# A minibinder against a Lentisphaerota DUF3846 protein

The target is a DUF3846 domain-containing protein from Lentisphaerota, and the sequence used here may cover only one domain of it. The binder is an 85-residue minibinder.

Target sequence: MRGIKINPADRTITEVDVPNPNKSLQGLYDLIGCDLVQLVELDRGIILCCDEEGKLKPVTGAFTFFGNEELVIAGNAVILGGDASRFGKLHENIASFDMIVQWVAPEDVPEPKITLIPLAEERI

Starting binder: NIKRVAYIIDTGAPLSPRRRRRRAGRPEVVLDAAEVARLLDLNDRELLRQLSPPAARALSRNPELMAQFRRELERGGRILAEAAQ

The predicted pose of the binder on its target:
């Protein structure tokens, strides 16, 4: 399945083939270098696959989109098409991602954290 | 009129409340005042069993993050107690 790999340690963005990602996550594990994958929907039909524990490991590189310091990804990532229920072919060109990816130095990666959100009672 | 607190454990991609997709941005736990009080009485092993396996793994391997989780549980309890007054 066609996807885009982001390698922030090397500062590269490349087209990759992801072996059967709907049957097994092993191809994503190998490409990302993790054993637990997190899915982030970047936009409709565009799924970022990254290391669920990327901030808990030594960070060799990181990146963000549009300079958004609130969305910093530590380590390698893979972009696929589809949605969180089923991966699909990515149609976007590398150039679309090359324009929006910005590299983040390992020392600028936010530390792991616990976020508390107070919830008001919701009315029907 | 705050009745519950949600806790998000951010160990990878940052969480966004506007992203309603369930894979990222999901609360690990959502608790009322009684549930917060109960969790605060647990030892670390018992507390970790209340969490998903990935969250339990992350906290068990990272003592500073575990300590932060306990501080945030205490803070959540205070918020809920103050809201009840």

The site centers on a largely hydrophobic target strand running from Lys113 to Ala120. Next to it lie a polar region around Asp35, Glu52, Glu53 and Lys55, and a patch that includes Gln38, Leu71 and Ile73. In the starting design, binder residues 3 to 10 pair with the target strand through backbone hydrogen bonds, extending it into a shared sheet. The following binder loop reaches the polar region and the patch, while the binder's fourth helix lies against target Ile114 and Leu116.

All structures and changes in binding described here are computed by a model rather than measured. Each mutant is made from, and compared with, the best design so far, called the baseline.

## S16G/P17V

The S16G/P17V mutant is predicted to bind better than the starting design. Both positions lie in the loop after the binder's first strand, where neither Ser16 nor Pro17 has a steady contact with the target. Gly16 makes none either, and Val17 only grazes target Glu41. So small a contact explains little. Glycine and the loss of the proline ring both loosen the backbone, which may let the loop settle more comfortably, but their effects cannot be separated. Both substitutions enter the baseline.

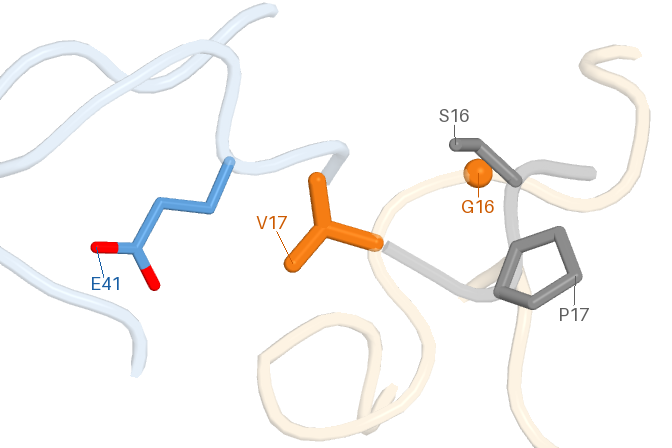
S16G/P17V near target Glu41, with the old binder laid onto the new pose, old side chains in gray, new ones in orange and target residues in blue. Dashes in these pictures mark polar contacts in a single prediction; only those that persist from model to model count as bonds in the text.

## I8V/D10N

With I8V/D10N, the design is predicted to bind far worse. Both residues keep their backbone hydrogen bonds to the target strand, but their side chains lose contacts. Binder Ile8 packs against target Ile117, which the shorter valine does not reach. Binder Asp10 forms a salt bridge with target Lys55 and rests on Lys113, and neutral asparagine does neither. Either loss could matter, and together they suggest that backbone pairing needs support from the side chains. The baseline stays as it is.

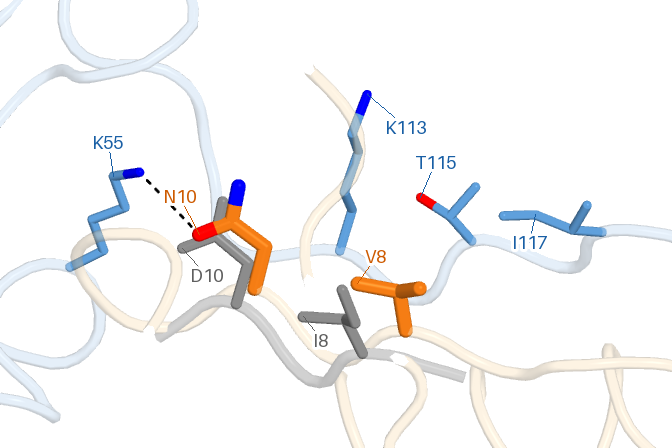
I8V/D10N with target Lys55, Lys113, Thr115 and Ile117.

## Q68E

Q68E, in the binder's fourth helix, is predicted to bind worse. Gln68 lies against target Lys113 and Ile114 and hydrogen-bonds to the Ile114 backbone. Glu68 is modelled with the same contacts, so these do not explain the result. A neighboring lysine might seem to invite an acid, yet no salt bridge appears. One possibility is that partly burying a charge costs more than burying the neutral amide. Gln68 is retained.

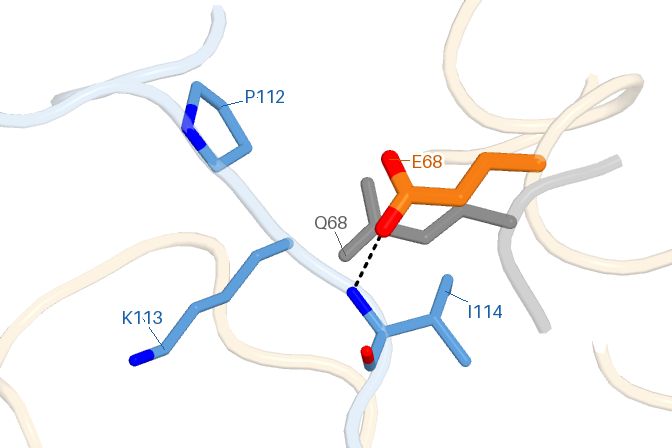
Q68E beside target Pro112, Lys113 and Ile114.

## P54L/F69Y

The P54L/F69Y mutant is predicted to bind worse than the baseline. In the binder's third helix, Pro54 packs on target Leu36, whereas Leu54 just brushes Glu52. In the fourth helix, Tyr69 meets target Ile114 as Phe69 does.

The pose also shifts. Binder Pro14 gains contact with target Gln38, Cys50 and Ile73, but binder Asp10 loses its salt bridge to Lys55, and binder Thr11 loses hydrogen bonds to Glu52 and Lys55. The new packing apparently does not make up for the disturbed polar contacts. Neither substitution is carried forward.

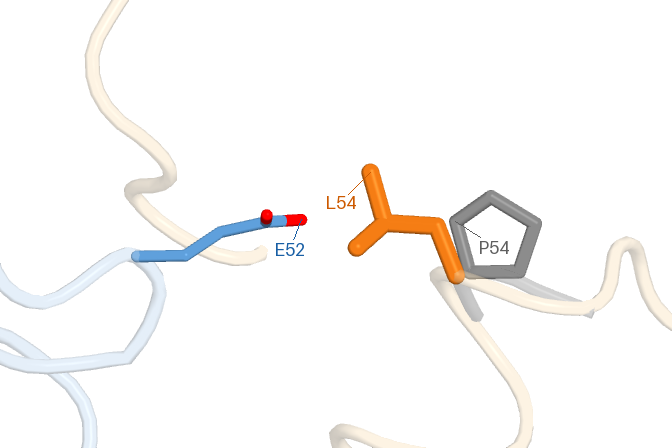
P54L near target Glu52, with the old binder laid onto the new pose.

## A6E

Substituting A6E in the binder's first strand gives a design that is predicted to bind better. Like alanine, the glutamate hydrogen-bonds to target Ile117 through its backbone and packs against Leu119. No new salt bridge appears, so the contacts offer no clear cause. The longer side chain may cover the hydrophobic strand more fully while leaving its charge in solvent, or it may suit the arginine-rich binder itself. Glu6 joins the baseline.

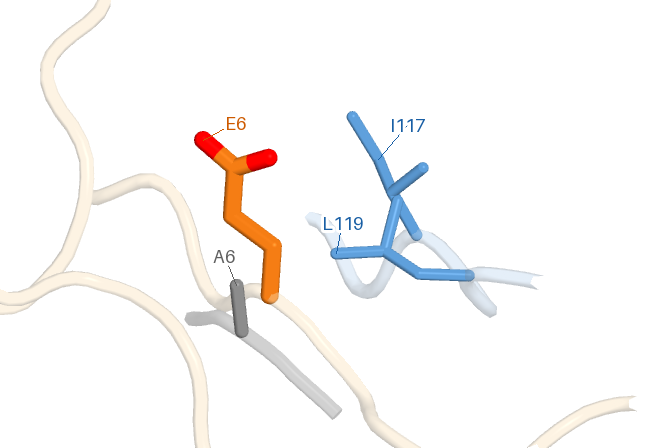
A6E with target Ile117 and Leu119.

## L15P/Q68E

The L15P/Q68E pair is predicted to bind far worse. In the binder loop, Leu15 rests on target Gln38, while Pro15 touches Thr115 instead. Glu68 keeps its hydrogen bond and packing with target Ile114 but no longer lies against Lys113. Elsewhere, binder Arg57 loses its salt bridge to target Asp35, although binder Arg20, Pro54 and Arg61 pick up contacts. Q68E is already unfavorable alone, and proline may add to the cost by restricting the loop. The baseline is unchanged.

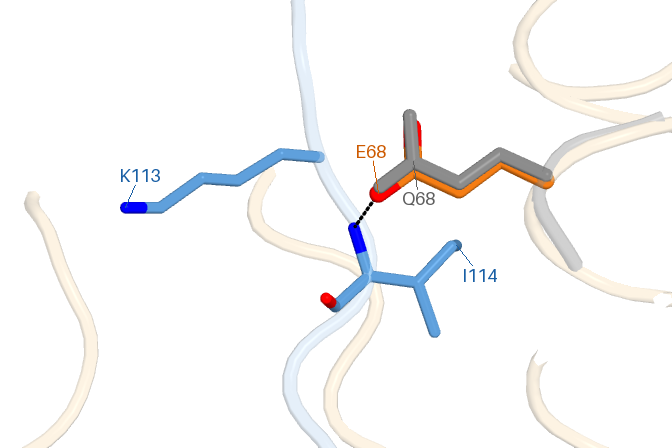
Q68E with target Lys113 and Ile114, the old binder laid onto the new pose.

## V5Y/D10V

V5Y/D10V changes the binder's pairing strand in two places and is predicted to bind far worse. Val5 packs on target Leu116, and the larger tyrosine spreads onto Ile117 and Pro118 as well. Val10 keeps the backbone bond to target Lys113 and packs against it, but cannot replace Asp10's salt bridge with Lys55.

The pose moves, and despite new contacts from binder Ile9 and Thr11, binder Asn1 and Lys3 lose their backbone bonds to target Glu121 and Leu119. The bulky ring may pry that end of the strand away while the other end loses its charged anchor. Both substitutions are dropped.

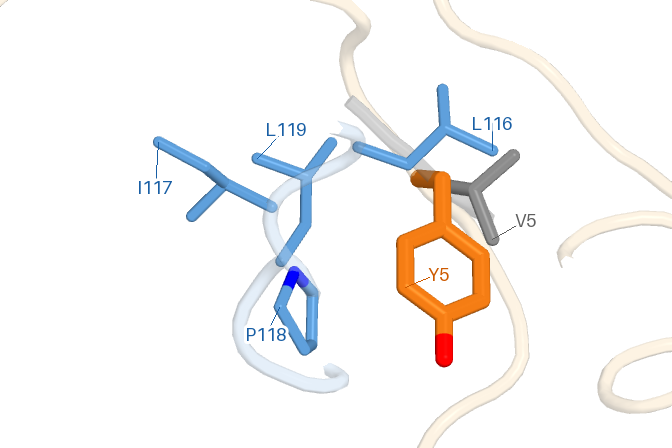
V5Y with target Leu116, Ile117, Pro118 and Leu119, the old binder laid onto the new pose.

## A13T/G77A

The A13T/G77A mutant is predicted to bind better. In the binder loop, Ala13 only hydrogen-bonds to target Gln38 through its backbone. Thr13 keeps that bond and also packs against Gln38, Leu71 and Ile73, its small branched side chain suiting a partly polar, partly hydrophobic patch.

Position 77, in the binder's fourth helix, has no steady target contact as either residue. Alanine generally stabilizes a helix relative to glycine, however, and nearby binder Ile79 gains contact with target Leu116. Either substitution could supply the benefit, and both pass into the baseline.

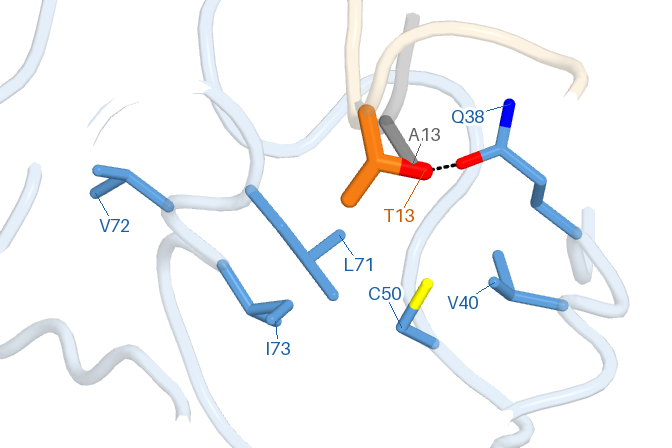
A13T with target Gln38, Val40, Cys50, Leu71, Val72 and Ile73.

## R21G/Q68E

Combining R21G with Q68E gives a mutant that is predicted to bind far worse. Binder loop position 21 has no steady target contact in either the baseline or the mutant, and Glu68 reproduces the contacts of Gln68. The only loss is the packing of binder Arg4 on target Leu119, which hardly accounts for so large a drop. Since Q68E is present, the result says little about Arg21 itself. The pair is not kept.

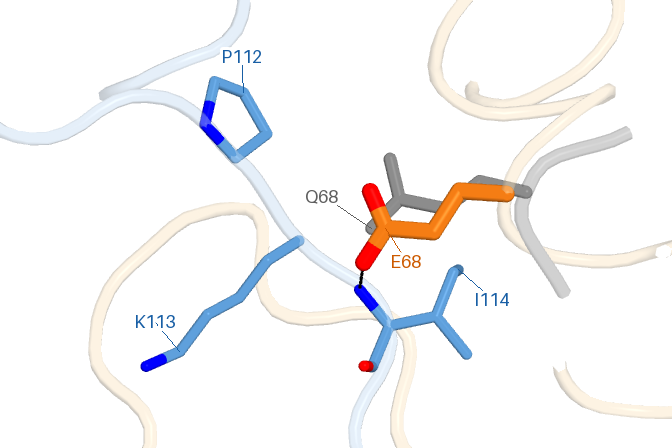
Q68E beside target Pro112, Lys113 and Ile114.

## R20E

R20E, a charge reversal in the binder's arginine-rich loop, is predicted to bind worse. Neither side chain holds a steady contact with the target, so direct contacts give no explanation. The target is acidic overall, and the loop's positive charge may attract it from a distance. The predicted gain from A6E shows that any such effect depends on position. Arg20 stays.

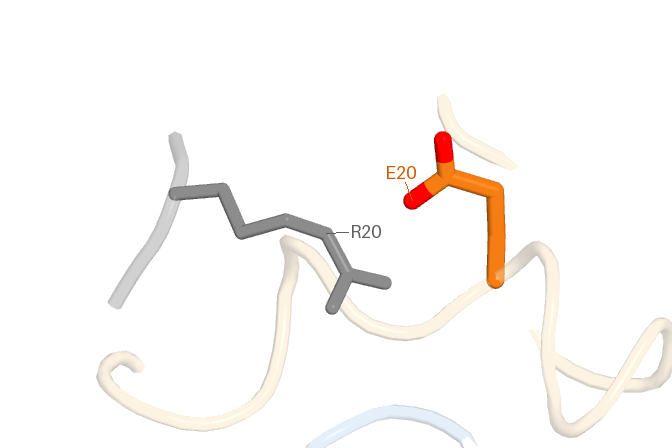
R20E, with the old binder laid onto the new pose and no target residue close enough to be drawn.

## R19T/R57E

For R19T/R57E, the design is predicted to bind far worse. Binder Arg19 has no steady contact, and threonine there gains packing on target Leu39. Binder Arg57, in the third helix, forms salt bridges with target Asp35 and Glu53 and lies against Leu36, all of which Glu57 loses. The pose shifts, adding some hydrophobic contacts but breaking the salt bridge between binder Asp10 and target Lys55. Repulsion between Glu57 and the target's acids is a plausible cause, though it is not isolated here. The baseline keeps both arginines.

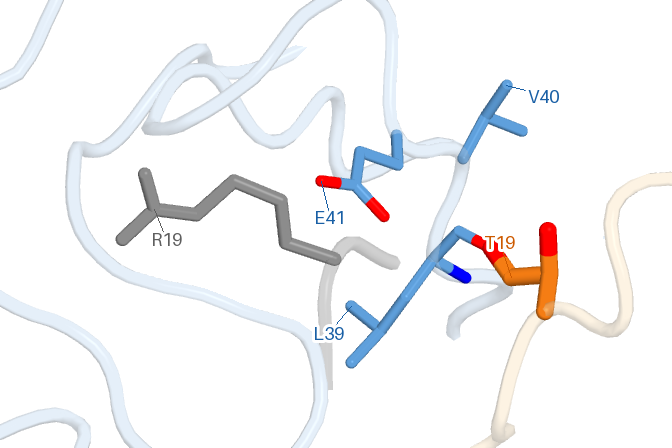
R19T with target Leu39, Val40 and Glu41, the old binder laid onto the new pose.

## Y7F/E64K

The Y7F/E64K mutant is predicted to bind far worse than the baseline. On the binder strand, Phe7 keeps tyrosine's packing on target Leu116 and adds Ile114. Position 64, in the fourth helix, has no steady target contact with either charge. The losses occur elsewhere: binder Thr11 gives up its backbone bond to target Gly54, Thr13 its contact with Ile73, and Ile79 its contact with Leu116. Removing the hydroxyl or reversing the charge may alter how the binder sits, but the contacts do not show which matters. Neither is adopted.

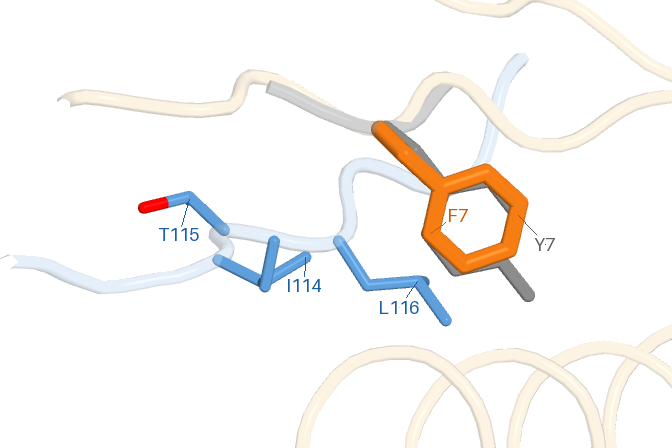
Y7F with target Ile114, Thr115 and Leu116, the old binder laid onto the new pose.

## K3I/N62M

K3I/N62M is predicted to bind far worse, and the model cannot place this mutant on the target with confidence. In the baseline, binder Lys3 pairs with the backbone of target Leu119 and lies against Glu121, while binder Asn62, in a loop, lightly touches Leu56. Hydrophobic replacements might remove a favorable charge near Glu121 or disturb the loop's shape, but without a reliable pose these remain guesses. The baseline stands.

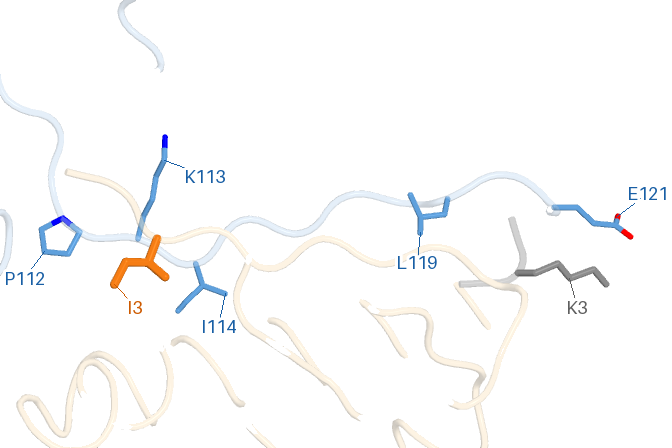
K3I, with the mutant laid onto the earlier design's pose and target residues including Leu119 and Glu121.

## R57M

On its own, R57M is predicted to bind far worse, and it too yields no dependable pose. Methionine is long enough that it might imitate the packing of binder Arg57 on target Leu36, but it has no charge to pair with Asp35 and Glu53. Taken with the Glu57 mutant, this suggests that the position needs a positive charge as well as reach. Arg57 is retained.

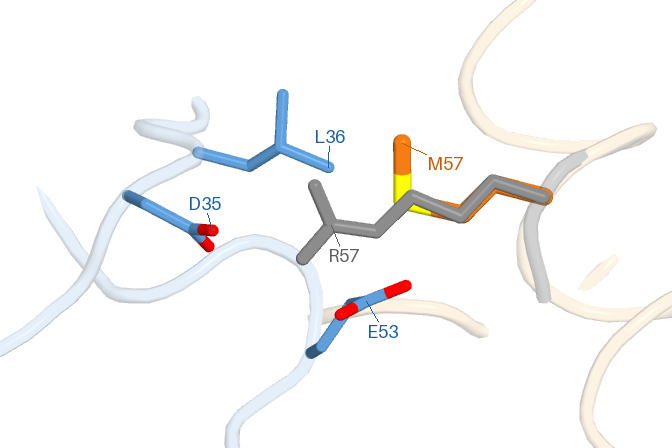
R57M with target Asp35, Leu36 and Glu53, the mutant laid onto the earlier design's pose.

## R18N/Q68E

The R18N/Q68E mutant is predicted to bind far worse. In the binder loop, Asn18 gains a contact with target Leu39 that arginine lacks, and Glu68 keeps the contacts of Gln68. Target Ile117 packs against binder Ile8 instead of Glu6, and binder Thr13 loses touch with target Ile73. These modest changes do not explain the size of the drop, and the part played by R18N cannot be separated from that of Q68E. The baseline does not change.

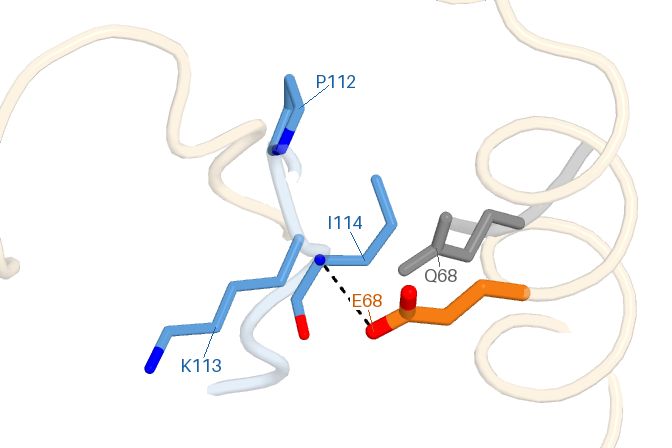
Q68E with target Pro112, Lys113 and Ile114.

## Q68E

Made alone on the current baseline, Q68E is predicted to bind far worse. Glu68 keeps its hydrogen bond and packing with target Ile114 but loses contact with Lys113. Binder Asp10 gains packing on target Lys55, while binder Glu6 and Ile79 lose theirs on Ile117 and Leu116. The Lys113 contact survives in other Glu68 mutants that also fare poorly, so the added charge is the likelier common cause. This substitution could by itself account for the R21G/Q68E and R18N/Q68E results, and it is set aside.

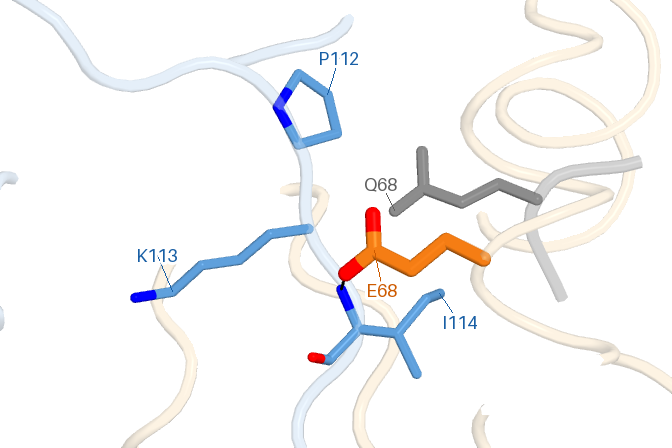
Q68E next to target Pro112, Lys113 and Ile114.

## Y7F/Q68E

Together, Y7F and Q68E are predicted to bind far worse. Binder Phe7 packs on target Leu116 as tyrosine does, and Glu68 matches the contacts of Gln68. Binder Ile8 and Asp10 gain packing on the target strand, while Glu6 and Ile79 lose it. Because Q68E alone brings a large predicted loss, this mutant cannot show whether the Tyr7 hydroxyl matters. Neither substitution is kept.

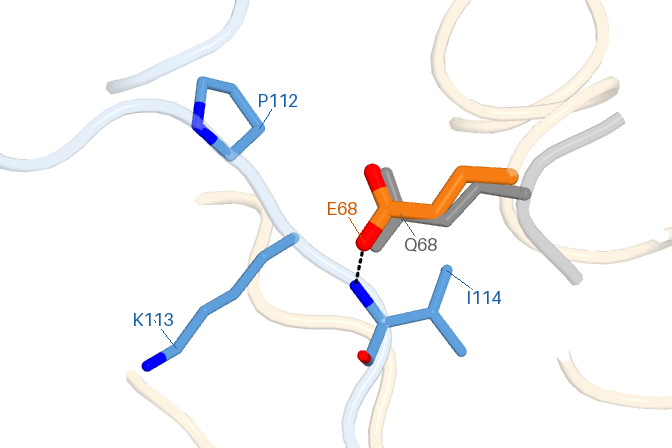
Q68E alongside target Pro112, Lys113 and Ile114.

## L15P

The single substitution L15P is predicted to bind far worse. In this comparison, neither leucine nor proline at this binder loop position contacts the target steadily, so the effect is probably indirect. Binder Thr13 loses target Ile73, and binder Glu6 and Ile79 lose packing on the target strand, although Ile8, Asp10 and Val30 gain some. Proline restricts the backbone and removes its amide hydrogen, which may distort the loop that presents Thr13. Leu15 stays in the baseline.

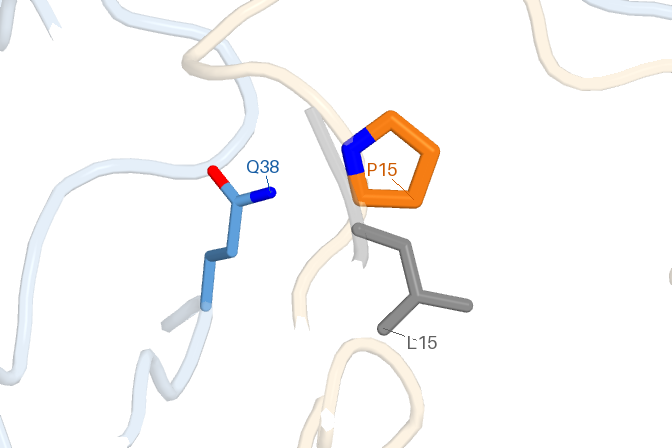
L15P near target Gln38.

## The resulting design

The best design carries A6E/A13T/S16G/P17V/G77A. It is predicted to bind far better than the starting design, and its interface is modelled with confidence.

Final binder: NIKRVEYIIDTGTPLGVRRRRRRAGRPEVVLDAAEVARLLDLNDRELLRQLSPPAARALSRNPELMAQFRRELERGARILAEAAQ

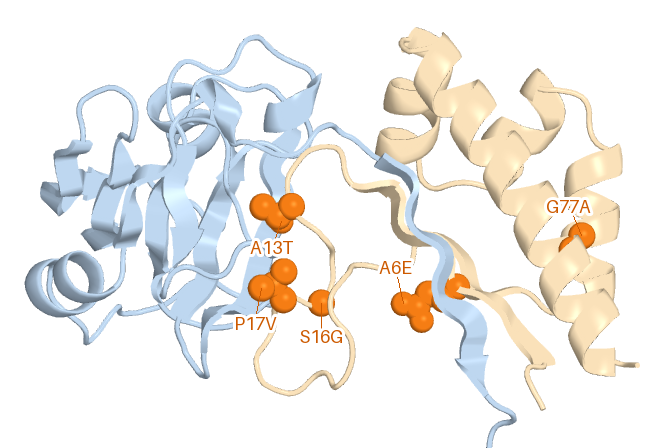
The final complex, with the target in pale blue, the binder in pale orange and the side chains that differ from the start as orange spheres.

## What this target wants from a binder

The predictions favor a binder strand that pairs with the target's backbone from Lys113 to Glu121. Binder Val5, Tyr7 and Ile9, with Leu65, Phe69 and Ile79 from the fourth helix, give hydrophobic cover to target Ile114 and Leu116. At position 6, glutamate is preferred to alanine.

Around this core, the favored designs put a positive Arg57 against target Asp35 and Glu53, and a neutral Gln68 at the Ile114 backbone, both supported by single substitutions. They also keep an acidic Asp10 facing target Lys55, though it is only changed alongside other residues. In the loop, binder Thr11 and Gly12 hydrogen-bond to the target's Glu52 to Lys55 segment, and Thr13 fits against Gln38, Leu71 and Ile73. Thr13, Gly16, Val17 and Ala77 are each supported only as part of a pair.

The predictions disfavor glutamate at binder positions 20 and 68, proline at 15, and loss of the positive charge at 57. They also argue against extra packing that comes with a shifted pose and broken salt bridges or backbone pairing.